# Substitutions in a minibinder against a Marchantia SKP1 protein

The target is an SKP1 component POZ domain-containing protein from the liverwort Marchantia polymorpha, and the sequence used here may represent one domain of it.

Target sequence: MDRKAADNNKTMDAEMKVNMVRLMSSDGEIFELEEEAASQSQAIKSLIETLGTDEPIQLPYVSRKILATMVRICKSKLESQNLLKRSNQKS

The binder is a 69-residue minibinder that meets the target with two helices.

Starting sequence: SENMLEIFFAEFEREISEFLRFSLFIKALAKKGKSSEEIREAEKEKKIIEPRLKKFSKILSELLKKEEN

The site on the target has three parts. One runs from Ser41 into a helix bearing Gln42, Ala43, Leu47 and Leu51. Another is a loop containing Pro60, Tyr61 and Val62. The third is a helical stretch where Ile66, Thr69, Met70 and Ile73 form a largely nonpolar surface beside the charged Lys65 and Arg72.

All structures and outcomes here are computed predictions rather than measurements, so real binding may differ. Each design is made from, and compared with, the best sequence so far, called the parent sequence.

1. The first design combines E13D, S17T, K54R and S57R, and predicted affinity rises. The binder's Glu13 hydrogen bonds to target Ser41 and lies against Met70. The shorter Asp13 keeps the Ser41 bond and adds bonds to the backbone of target Gln42 and Ala43, as suits a carboxylate at the start of a helix. Binder Thr17 gives up the serine's contact with target Leu47 but bonds to the Ala43 backbone. On the binder's second helix, both arginines rest against target Tyr61, and Arg57 trades a backbone hydrogen bond there for contact with target Ile66. The new bonds around Ala43 plausibly help, though no substitution is tested alone. All four are carried forward.

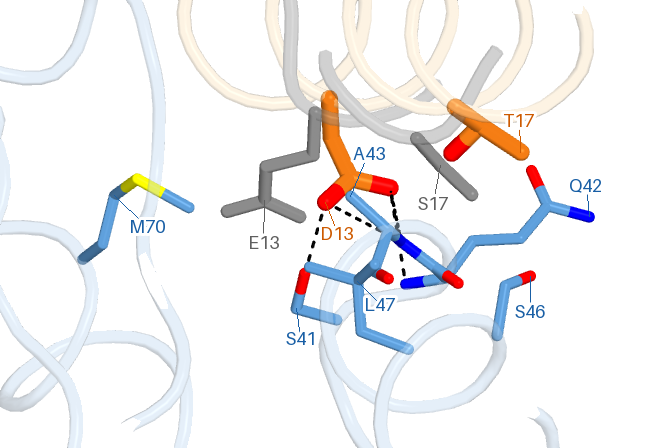
E13D and S17T beside target Ser41, Gln42 and Ala43, with old side chains in gray, new ones in orange and target residues in blue. Each close-up shows one of several predicted models, with close polar atoms joined by dashes; a bond that most other predictions lack is treated as absent in the text.

2. With F12L and E68T, the design scores far below the parent sequence. Phe12, on the binder's first helix, lies against target Tyr61, Val62 and Ile66, whereas leucine only grazes Ile66. Near the binder's C terminus, threonine cannot replace the salt bridge from Glu68 to target Lys65. Either loss could account for the result, and neither substitution is kept.

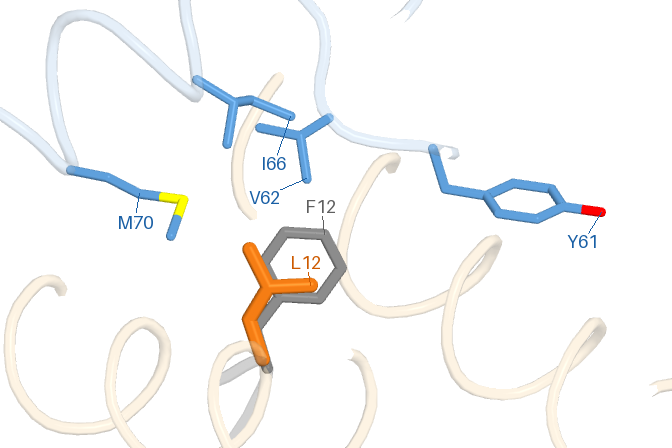
F12L with target Tyr61, Val62, Ile66 and Met70.

3. D13H, I16Q, L20H and L64W come together, and predicted affinity falls sharply. The variant cannot be placed reliably on the target, so only the old contacts are informative. Binder Asp13 supplies the hydrogen bonds around target Ser41, while binder Ile16 touches target Ala43, Leu20 covers target Leu47 and Pro60, and Leu64 meets target Lys65, Ile66 and Thr69. Removing the carboxylate while putting polar or bulky groups into nonpolar contacts probably disturbs several parts of the interface. The parent sequence stands.

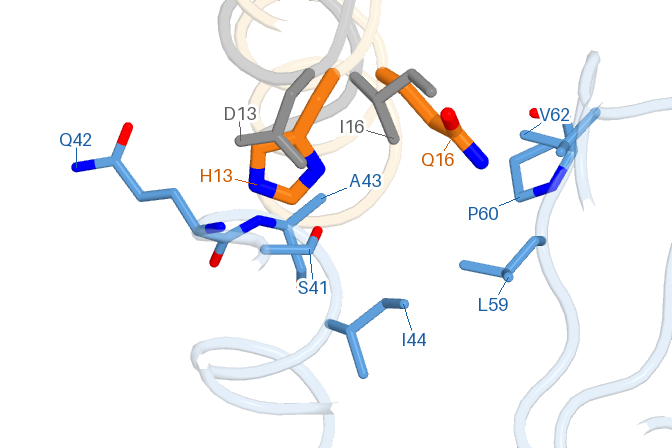
D13H and I16Q, overlaid on the parent sequence's pose, near target Ser41, Gln42, Ala43 and Val62.

4. Pairing L60V with E68Y on the binder's second helix brings a large fall in predicted affinity. Valine still reaches target Ile66, as the leucine does, but tyrosine gives up the salt bridge to target Lys65 and finds no stable partner. Design 2 also loses binder Glu68, which suggests that this charge pair matters, although the smaller valine may contribute here. Both substitutions are dropped.

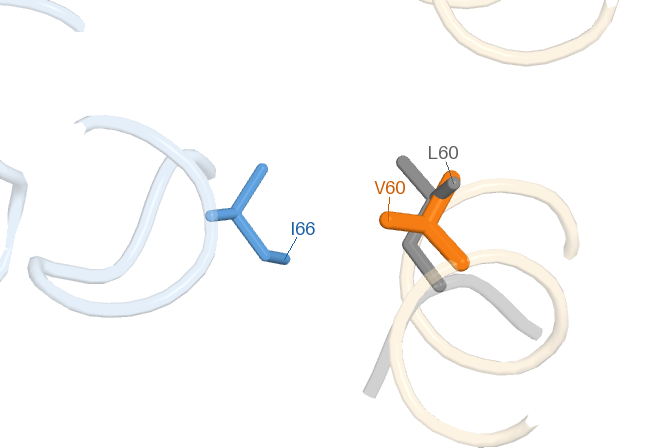
L60V next to target Ile66.

5. I16L, alone on the binder's first helix, scores above the parent sequence. Both isomers contact target Ala43. Nearby, binder Thr17 gains a contact with target Gln42, and binder Phe19 loses one with target Pro60. These small shifts do not clearly explain the gain, which may owe something to leucine's greater preference for a helix. Leu16 is carried forward.

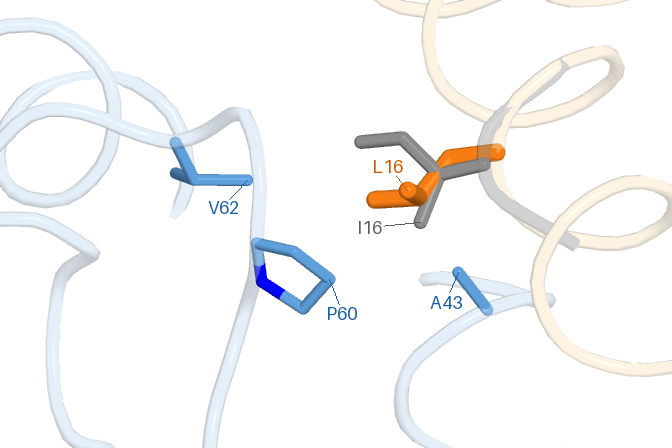
I16L with target Ala43, Pro60 and Val62.

6. E6M leaves predicted affinity about where it was. Early in the binder's first helix, methionine leans on target Ile73 just as glutamate does. The carbon portion of either side chain may be enough for this contact, leaving little to gain from a more hydrophobic residue. The parent sequence keeps Glu6.

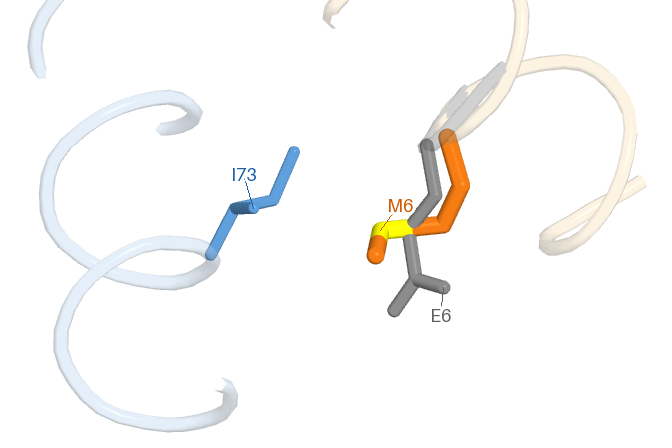
E6M beside target Ile73.

7. The design carrying F12R and E67Q scores far below the parent sequence, and its position on the target is uncertain. In the parent sequence, Phe12 sits against target Tyr61 and Val62, while Glu67 only brushes target Arg72. Putting a charged side chain in the aromatic ring's nonpolar setting is therefore the likelier cause, though the pairing leaves that unproven. Neither substitution is retained.

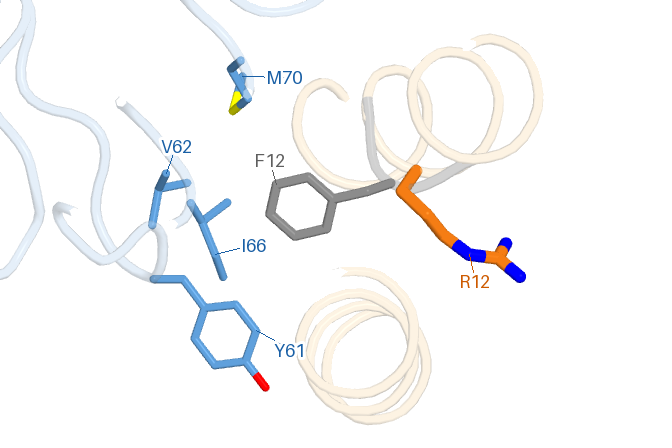
F12R among target Tyr61, Val62, Ile66 and Met70.

8. With F9L and L64I, predicted affinity rises. Binder Phe9 spans target Ile66, Thr69, Met70 and Ile73, whereas leucine confines itself to Met70 and Ile73. Binder Ile64 keeps the contacts with target Lys65 and Ile66 but leaves Thr69, which binder Leu5 now touches. The substituted residues reach less of the target, so the gain may come from the helices settling together more comfortably. Both enter the parent sequence, with their separate contributions unknown.

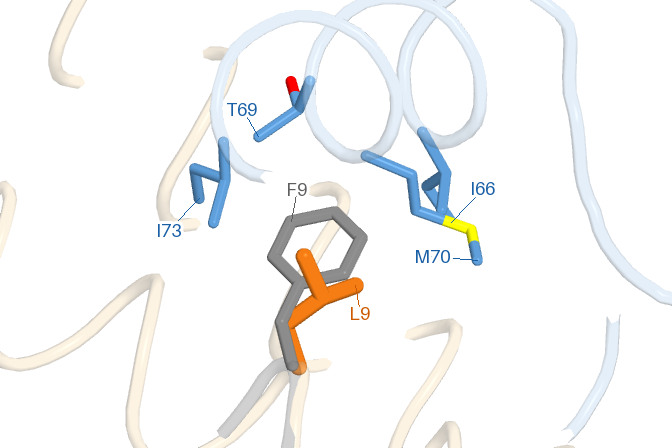
F9L facing target Ile66, Thr69, Met70 and Ile73.

9. E6K, L20A, E50R and L53W together make predicted affinity fall steeply, and no dependable arrangement of the complex emerges. Alanine is probably too short to stand in for binder Leu20 against target Leu47 and Pro60. The binder's Glu50 and Leu53 both contact target Tyr61 in the parent sequence, and its Glu6 meets target Ile73, so the charge reversals and bulky tryptophan could also be costly. The design is set aside.

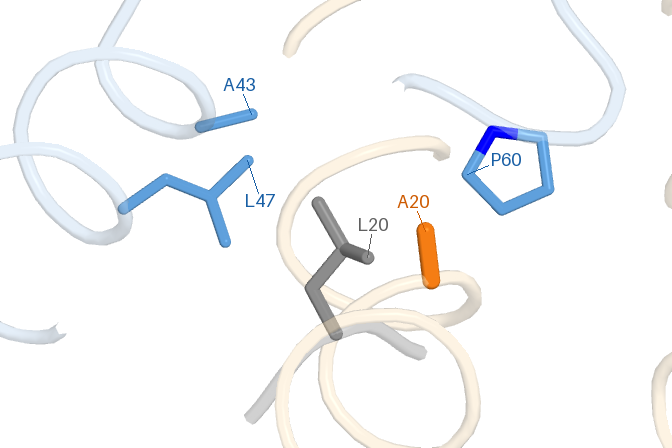
L20A with target Ala43, Leu47 and Pro60.

10. Combining L9F, D13Q, L20V and I64A gives a design that scores far below the parent sequence. Binder Phe9 recovers its earlier broad contact, but Gln13 only skims target Ser41 and Met70, without the aspartate's hydrogen bonds. Binder Val20 reaches target Leu47 but not Pro60, and Ala64 loses target Ile66 and scarcely meets Lys65. The salt bridge from binder Glu2 to target Arg72 also goes. New contacts from binder Phe12, Leu16 and Phe19 apparently cannot offset the lost bonds and shortened side chains. Nothing is carried forward.

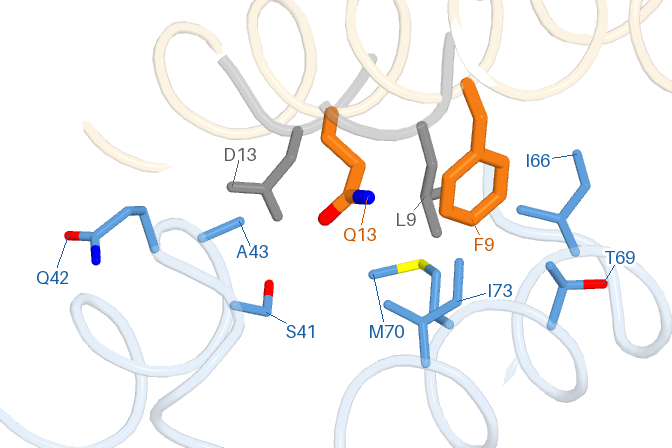
L9F and D13Q with target Ser41, Gln42, Ala43, Ile66, Met70 and Ile73.

11. After L5E, L20Q, L53N and I64K, predicted affinity falls a long way, and the binder has no trustworthy placement. Each substitution makes an aliphatic contact residue polar or charged: Leu5 at target Thr69, Leu20 at target Leu47 and Pro60, Leu53 at target Tyr61, and Ile64 at target Lys65 and Ile66. Burying such groups is generally expensive, and the new lysine may also repel target Lys65. The parent sequence is unchanged.

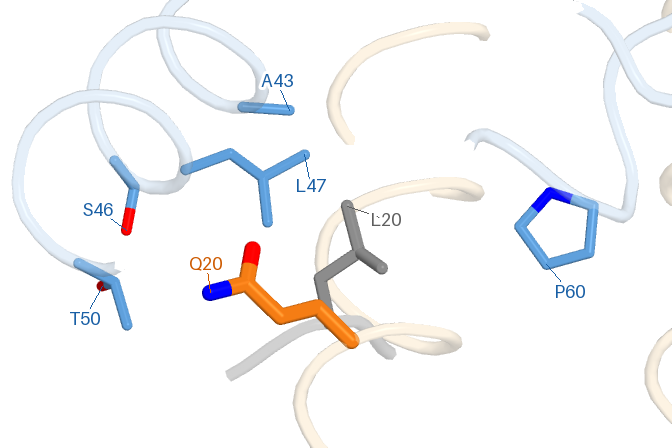
L20Q near target Ala43, Leu47, Thr50 and Pro60.

12. The design with F19R, L24V, R54K and L63V scores far below the parent sequence. Its modelled complex is too uncertain to read. Beforehand, binder Phe19 and Arg54 both touch target Tyr61, binder Leu24 lies across target Leu47, Thr50 and Leu51, and binder Leu63 has no consistent contact with the target. Lost nonpolar coverage at positions 19 and 24 is a reasonable guess, and the valines may also weaken the binder's helices. None of these substitutions is kept.

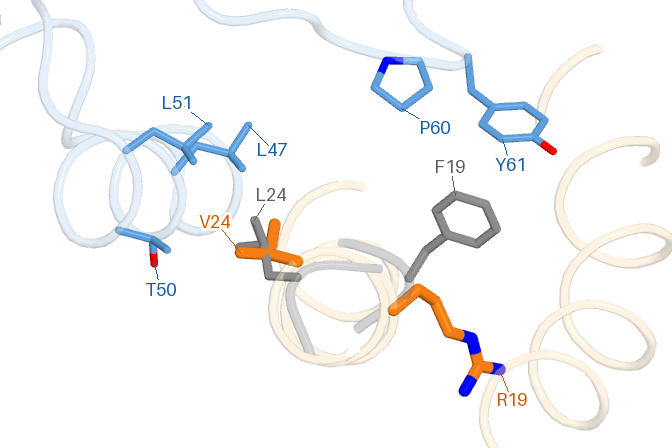
L24V and F19R, overlaid on the parent sequence's pose, with target Leu47, Thr50, Leu51, Pro60 and Tyr61.

13. T17L scores about level with the parent sequence. Leucine keeps the contacts with target Gln42 and Ala43 but lacks the hydroxyl that bonds to the Ala43 backbone, and binder Phe19 regains target Pro60. The threonine's hydrogen bond thus seems dispensable, or at least replaceable by nonpolar contact. The binder keeps Thr17.

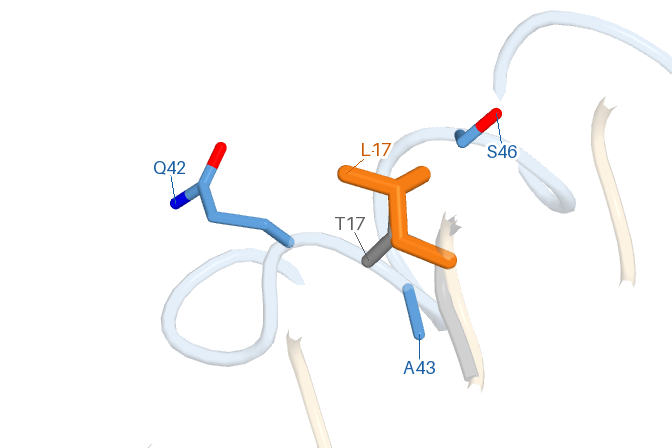
T17L beside target Gln42, Ala43 and Ser46.

14. L53I, on the binder's second helix, makes no appreciable difference to predicted affinity. Isoleucine lies against target Tyr61 as leucine does, although binder Phe12 loses its contact with that tyrosine. This position appears to accept either aliphatic shape, and Leu53 stays in the parent sequence.

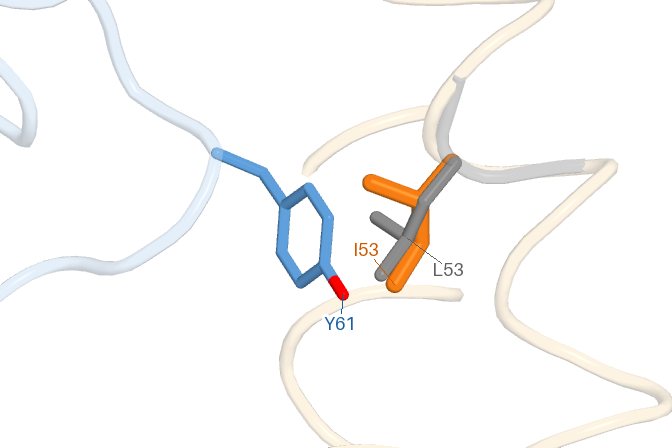
L53I next to target Tyr61.

15. With E6D and F12Y, predicted affinity falls sharply. The shorter binder Asp6 hardly reaches target Ile73. Binder Tyr12 keeps the contact with target Val62, but hydrogen bonds to the backbone of Tyr61 instead of resting against that residue. Design 14 loses the same Tyr61 contact without penalty, so the cost more plausibly lies in accommodating the hydroxyl, or in aspartate's short reach and poor helix propensity at position 6. Both substitutions are discarded.

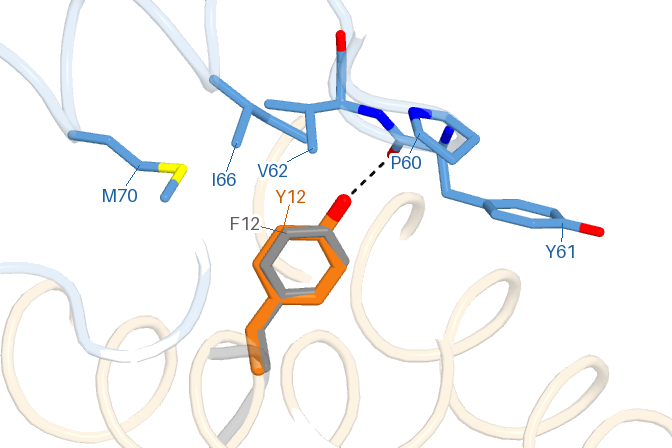
F12Y with target Pro60, Tyr61, Val62 and Ile66.

16. E2F and E50A leave predicted affinity essentially unchanged. Phenylalanine gives up the salt bridge from binder Glu2 to target Arg72, but binder Glu67 takes over that pairing, which may compensate. Alanine loses binder Glu50's hydrogen bond and most of its contact with target Tyr61, and binder Leu9 slips off target Ile73. These interactions appear not to be essential, and the parent sequence is retained.

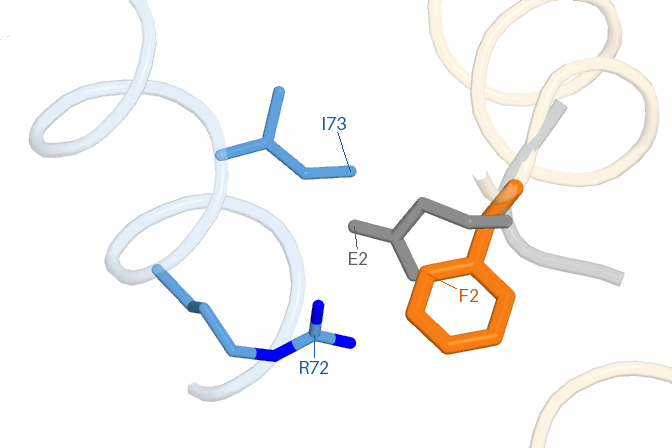
E2F near target Arg72 and Ile73.

17. The R54S design scores much the same as the parent sequence. Serine makes only glancing contact with target Tyr61, where arginine lies against it, and the hydrogen bond from binder Glu50 to that tyrosine also disappears. Together with design 16, this suggests that the polar residues at binder positions 50 and 54 contribute little. The substitution is not adopted.

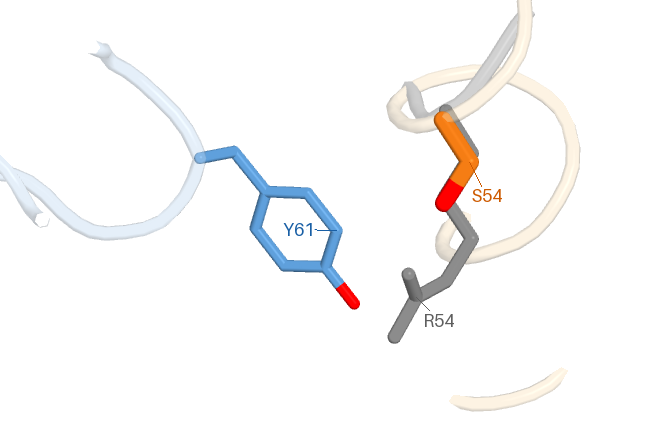
R54S beside target Tyr61.

18. With E2M, predicted affinity holds roughly steady. Methionine near the binder's N terminus makes no lasting contact with the target, and binder Glu67 again replaces Glu2 as the salt-bridge partner of target Arg72. Either glutamate seems able to serve that arginine. The parent sequence keeps Glu2.

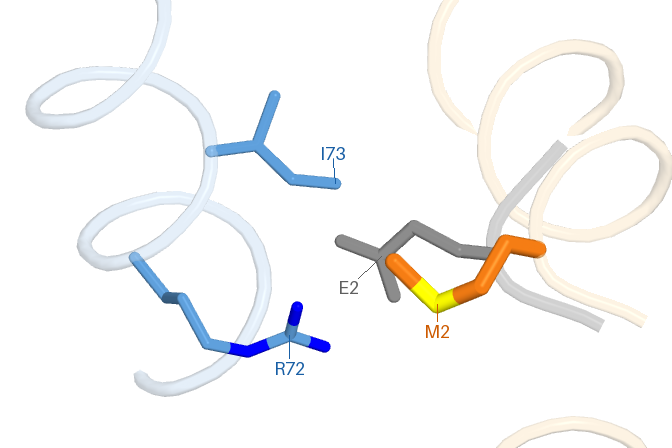
E2M with target Arg72 and Ile73.

The best sequence overall is design 8, which carries F9L, E13D, I16L, S17T, K54R, S57R and L64I. Its predicted affinity is far above that of the starting sequence, and its interface is modelled with confidence.

Final sequence: SENMLEIFLAEFDRELTEFLRFSLFIKALAKKGKSSEEIREAEKEKKIIEPRLRKFRKILSELIKKEEN

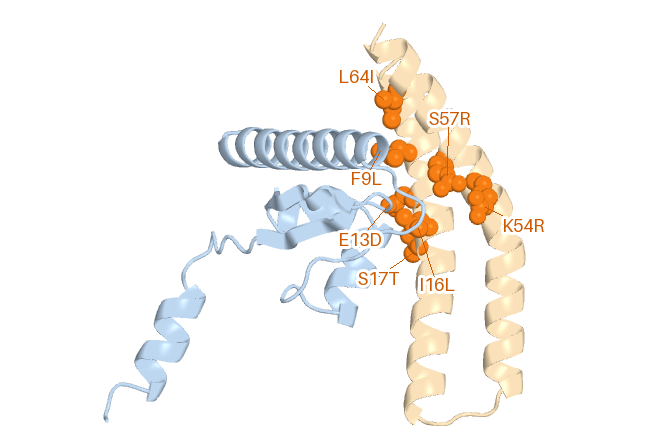
The whole final complex, with the target in pale blue, the binder in pale orange and side chains that differ from the start as orange spheres.

The predictions favor a largely nonpolar binder face with a compact polar anchor. That anchor is binder Asp13, hydrogen bonded to target Ser41 and the backbone of Gln42 and Ala43. Beside it, leucine is preferred to isoleucine at binder position 16, the only gain traced to a single substitution, while position 17 accepts threonine or leucine. The favored nonpolar face has Phe12 against target Tyr61 and Val62, Phe19 against Tyr61, Leu20 across target Leu47 and Pro60, and Leu24 over target Leu47, Thr50 and Leu51. Leucine or isoleucine serves at binder position 53. Along the target helix from Lys65 to Ile73, the predictions favor the binder's medium-sized aliphatic Leu9, Leu60 and Ile64, with its Glu68 paired to Lys65.

The changes to avoid are those that replace binder Phe12, Asp13 or Glu68, shorten Leu20 or Ile64, or put polar groups on the nonpolar face. Designs with such changes score far lower, although each carries several substitutions, so the blame on any one position is an inference. Binder positions 2, 50 and 54 look more permissive, and position 6 tolerates methionine, but extra hydrophobicity at positions 2 and 6 brings no predicted gain.